Picture an arginine on a surface loop, offering its positive charge to whatever approaches. It belongs to our target, FabZ, the 3-hydroxyacyl-[acyl-carrier-protein] dehydratase from Actinomycetota, and the binder facing it is a nanobody. Every structure and binding change here comes from a computational model judging predicted interfaces, with nothing measured.

Here is the target: MTTHDPREFIPHRPPFLLVDTITELQPGVSGRGSYAVPHDLAILAGHFPDNPILPGVYQVEAIAQMGAAVVLSDERYAGSLPLFGGIDRARFRRVVRPGDVLELSIEMTSLSARAGKGQGRATVGGDLCADISLFFIIAPAGS

And here is the starting nanobody: QVQLVESGGGLVQPGRSLRLSCAASGYSISEWNMAWYRQAPGKQRELVASITISGTTNYADSVKGRFTISRDNGKNTVYLQMNSLKPEDTAVYYCNVLYSGYWGQGTQVTVSS

Numbering runs sequentially along each chain, without an antibody scheme. Our arginine is the target's R13. The binder's CDR1 meets it and the helical R7, CDR2 gathers around the target's E8, and CDR3 lies against a largely nonpolar patch around the target's P11 and L72. Each variant modifies the running best, initially this starting design.

What E31M with Y99E produces is much weaker predicted binding. The binder's E31, in CDR1, has a salt bridge to the target's R7 and a backbone hydrogen bond to R13, while its Y99, in CDR3, covers the nonpolar patch. Removing one charge and putting another against that patch could both hurt, but the variant has no reliable pose to inspect.

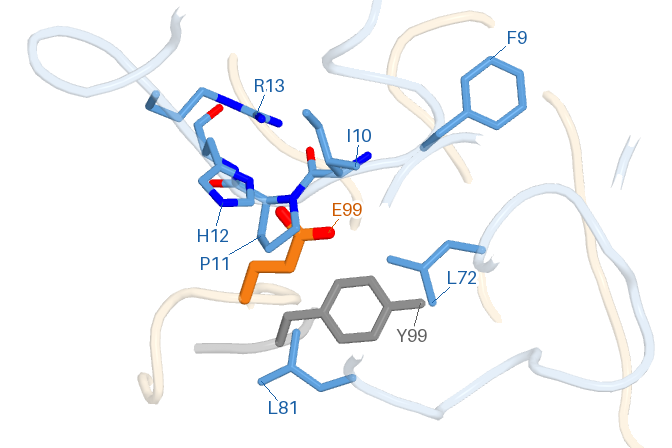
Y99E, overlaid on the earlier pose near target P11, L72 and L81, with the old side chain gray, the new one orange and target residues blue. Here and below, any dashes link polar atoms that lie close in one sampled model; some don't hold up in repeat predictions, and the text doesn't count them.

The model says W32T with Y99F weakens the interface. In CDR1, threonine replaces a large ring resting on the target's R13, while position 99 loses only a hydroxyl. Again the placement is uncertain, so we cannot apportion the loss.

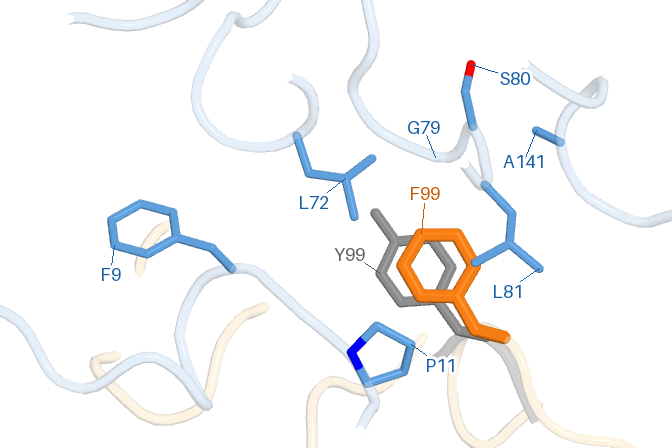
Y99F beside target P11, L72 and L81.

If we introduce E31D and Y99N, the binder is predicted to bind more strongly. The shorter acid keeps both interactions with the target's arginines. Asparagine covers less than tyrosine, but still touches the target's P11 and L72 and adds a hydrogen bond to the S80 backbone, which may repay the lost surface. Framework L47 also reaches the target's A78. This pair becomes the running best.

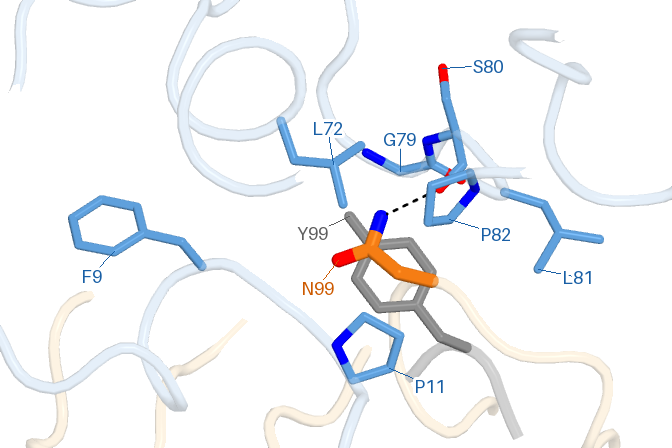
Y99N beside target P11, L72 and S80.

Bearing S54N and S100M, the binder has about the same predicted strength. In CDR2, asparagine preserves serine's hydrogen bonds to the target's E8, and in CDR3 neither residue at 100 steadily touches the target. Small packing gains come alongside the loss of N99's contact with the target's L72. We keep neither substitution.

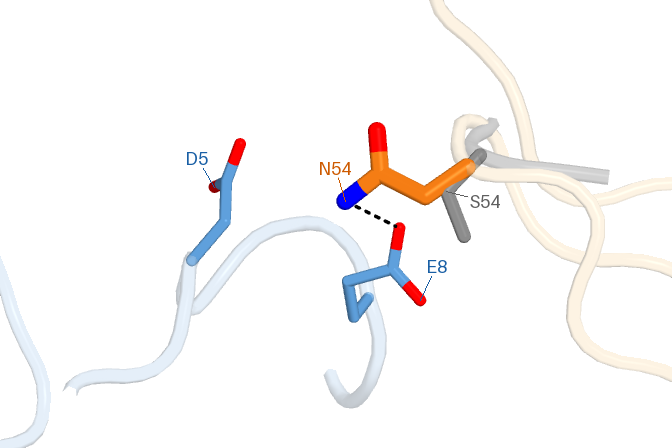
S54N beside target D5 and E8.

What N33D with S54V produces is far weaker modelled binding, with no trustworthy pose. The binder's N33, in CDR1, hydrogen-bonds to the backbone of the target's R7 and E8. Aspartate lacks its amide donor, and valine lacks the hydroxyl that S54 offers E8, so both plausibly undo polar pairings.

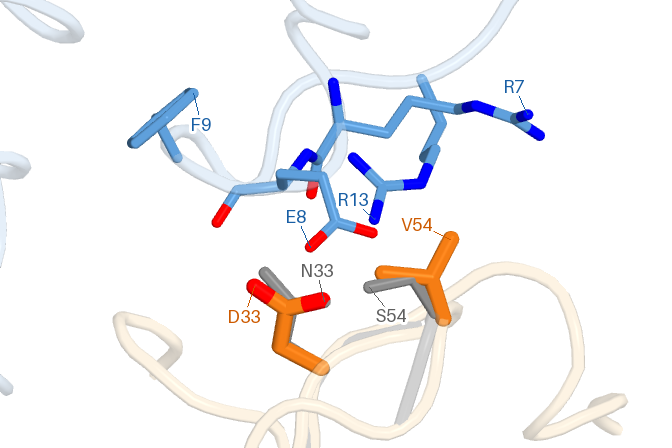
N33D and S54V, overlaid on the earlier pose near target R7 and E8.

The model says W32R with N58R strengthens the interface. Position 58, in CDR2, goes from no stable contact to a salt bridge with the target's E75 and packing against A78. Meanwhile R32 trades tryptophan's packing for a like charge near the target's R13. I would guess the bridge outweighs the repulsion, though the two are never separated. Both join the running best.

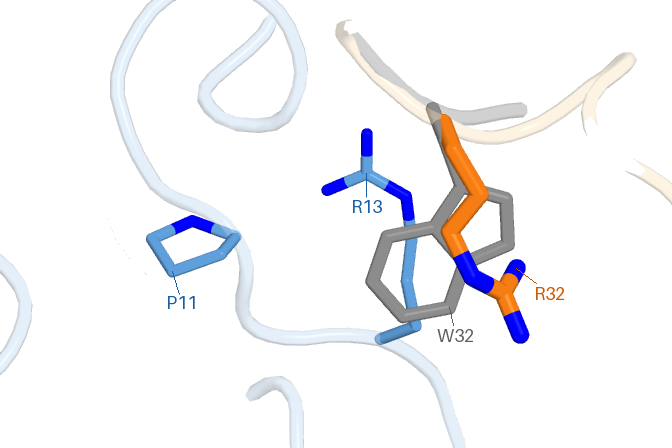
W32R beside target P11 and R13.

If we make N33K and T56Y, we expect the binder to hold less strongly. Lysine bonds to the backbone of the target's F9 instead of R7 and E8, perhaps because it is too long for asparagine's place. In CDR2, T56 grazes the target's E8, and tyrosine finds no lasting partner.

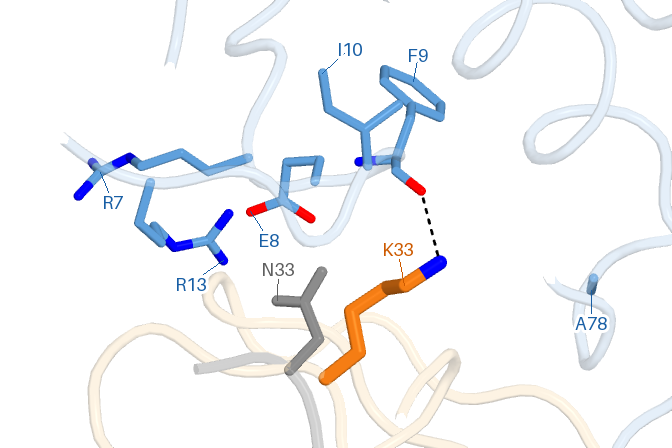
N33K beside target R7, E8 and F9.

Bearing N33S and S100G, the binder is predicted to bind much less strongly. Serine seems too short, merely brushing the residues whose backbone asparagine holds. Glycine makes no steady contact but may loosen CDR3, and the neighbouring N99 does lose the target's P11.

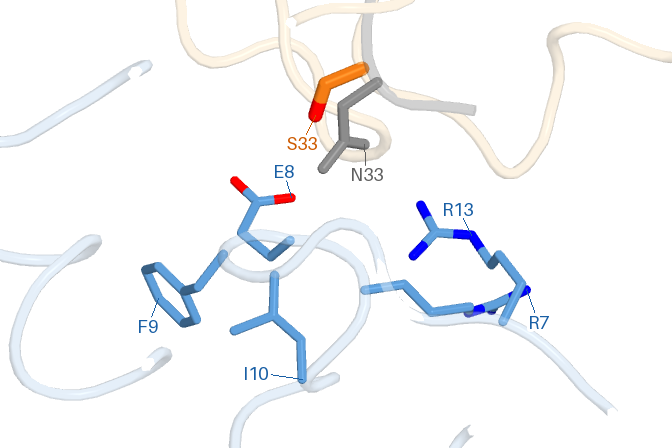
N33S beside target R7, E8 and R13.

What L98P with S100G produces is a large drop in computed binding. The binder's L98 lightly touches the target's P11 and G79, and proline loses even that. Framework contacts with the target's A78 and A141 disappear too. Proline and glycine both alter backbone preferences, so CDR3 may be changing shape.

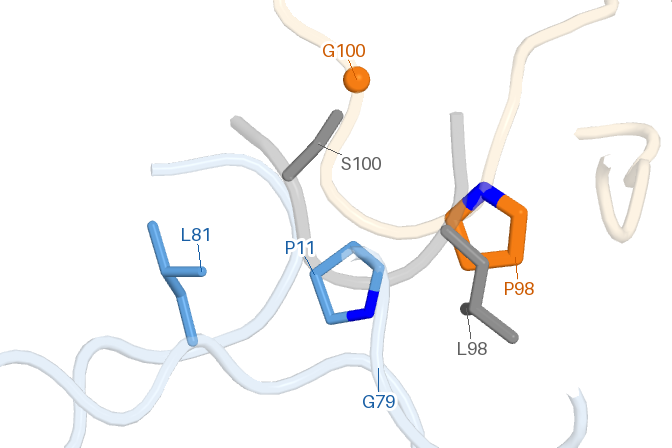
L98P and S100G near target P11, G79 and L81.

The model says R58K with N99R weakens the interface. Lysine keeps the charge, yet hardly reaches the target's E75 and gives up A78. Arginine at 99 retains the bond to the target's S80 and touches more of the patch. Evidently, more contact need not mean a better design.

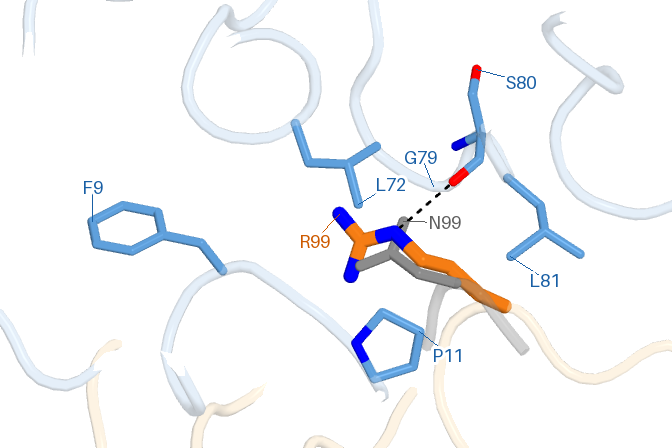
N99R beside target P11, L72, S80 and L81.

If we introduce S54R and L98Q, binding is expected to be weaker. Arginine gains a salt bridge to the target's D5, but approaches the positive R7 and keeps only the backbone hydrogen bond to E8. Glutamine just skims the target's G79. The new bridge apparently cannot cover these costs.

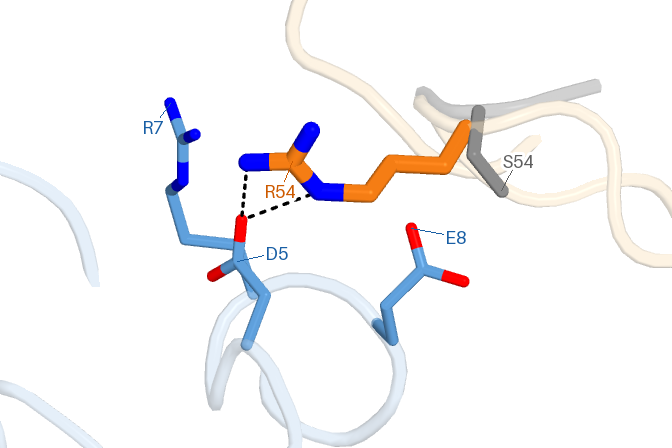
S54R beside target D5, R7 and E8.

Bearing D31W and I53T, the binder shows far weaker predicted binding and no dependable pose. In the running best, D31 bridges both of the target's arginines, and I53, in CDR2, leans on R7. Losing the charge and shrinking that hydrophobic side chain could each contribute.

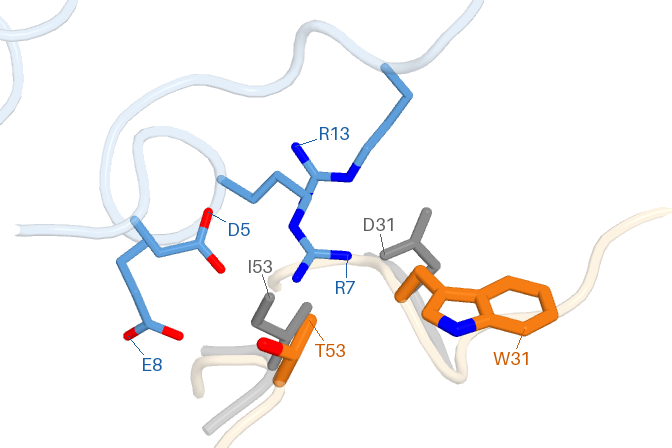
D31W and I53T, overlaid on the earlier pose near target R7 and R13.

What I53L with L98M produces is much tighter predicted binding. Leucine lies against both R7 and E8 of the target, where isoleucine now meets only R7; charged residues have carbon stems to pack against. Methionine swaps glancing contacts for packing on the target's A78, which framework L47 releases. Better fit is a reasonable inference, although these modest changes hardly explain so large a gain. We carry both forward.

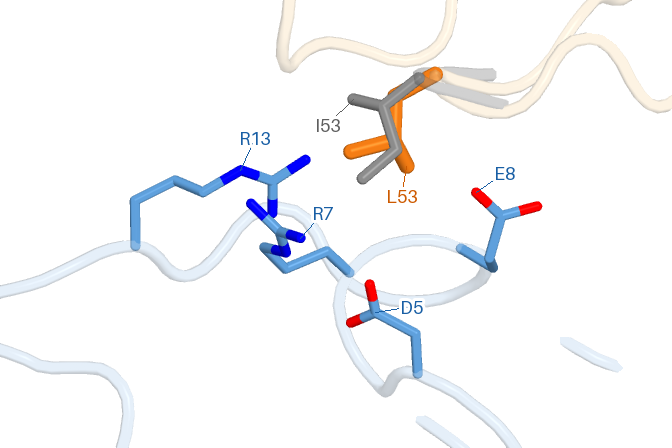
I53L beside target R7 and E8.

The model says D31Y with L53M greatly weakens the interface, leaving the pose uncertain. Tyrosine cannot reproduce D31's salt bridge to the target's R13, and methionine replaces the branched leucine lying on R7 and E8. Either could matter.

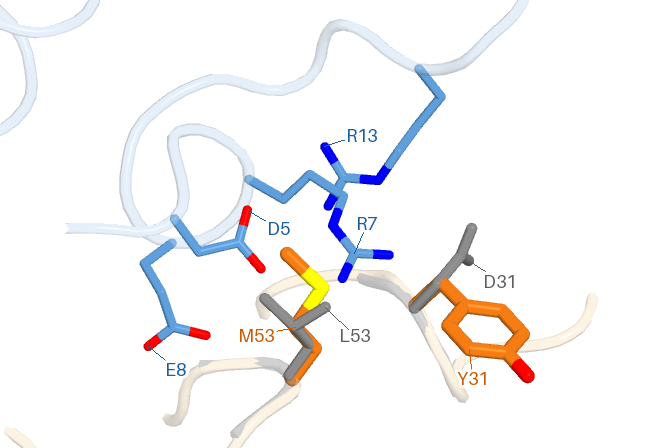
L53M and D31Y, overlaid on the earlier pose near target R7, E8 and R13.

If we make D31N and S54T, the binder should, by prediction, bind far less strongly. Asparagine still hydrogen-bonds to the target's R7 and R13, but forms no salt bridge. Threonine keeps one bond to the target's E8 while losing the backbone one. Similar shapes appear insufficient here.

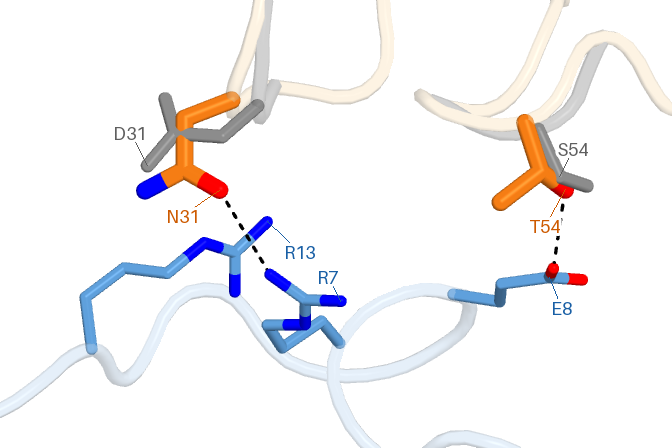
D31N and S54T beside target R7, E8 and R13.

So the best design overall carries E31D, W32R, I53L, N58R, L98M and Y99N, with a confident modelled interface and predicted binding far better than at the start.

Its sequence is: QVQLVESGGGLVQPGRSLRLSCAASGYSISDRNMAWYRQAPGKQRELVASITLSGTTRYADSVKGRFTISRDNGKNTVYLQMNSLKPEDTAVYYCNVMNSGYWGQGTQVTVSS

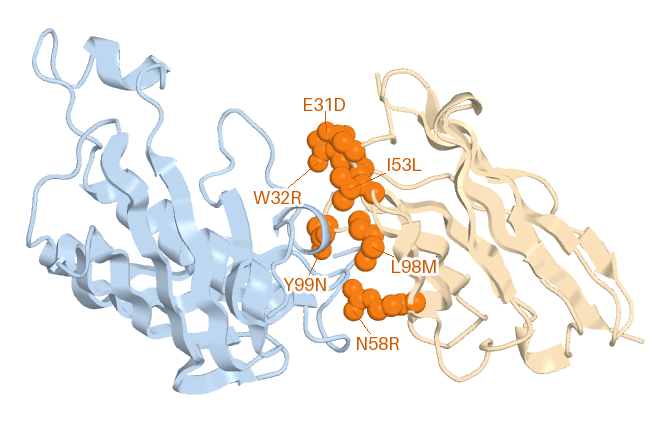
The final complex, with the target pale blue, the binder pale orange and the changed side chains as orange spheres.

What does this target want? Remembering that every substitution comes paired, the predictions favor an acid at binder position 31, facing the target's R13; every variant removing that charge fares far worse. They favor asparagine at 33 for the target's backbone at R7 and E8, leucine at 53 against those residues, and T52 with serine or asparagine at 54 to hydrogen-bond with E8.

Across the site, they favor arginine at binder position 58, which in the final model packs against the target's E75 without the earlier salt bridge. Methionine at 98 covers the target's A78, and asparagine at 99 touches P11 while bonding to the A78 and S80 backbone. Framework Y37 and W103 rest on the target's A141. R32 is accommodated, with no evidence that it helps on its own.

The predictions discourage charges at 33 or 99, beta-branching or arginine at 54, and proline at 98 or glycine at 100. Above all, they favor side chains with the right charge and reach to preserve the polar network around the target's R7, E8 and R13.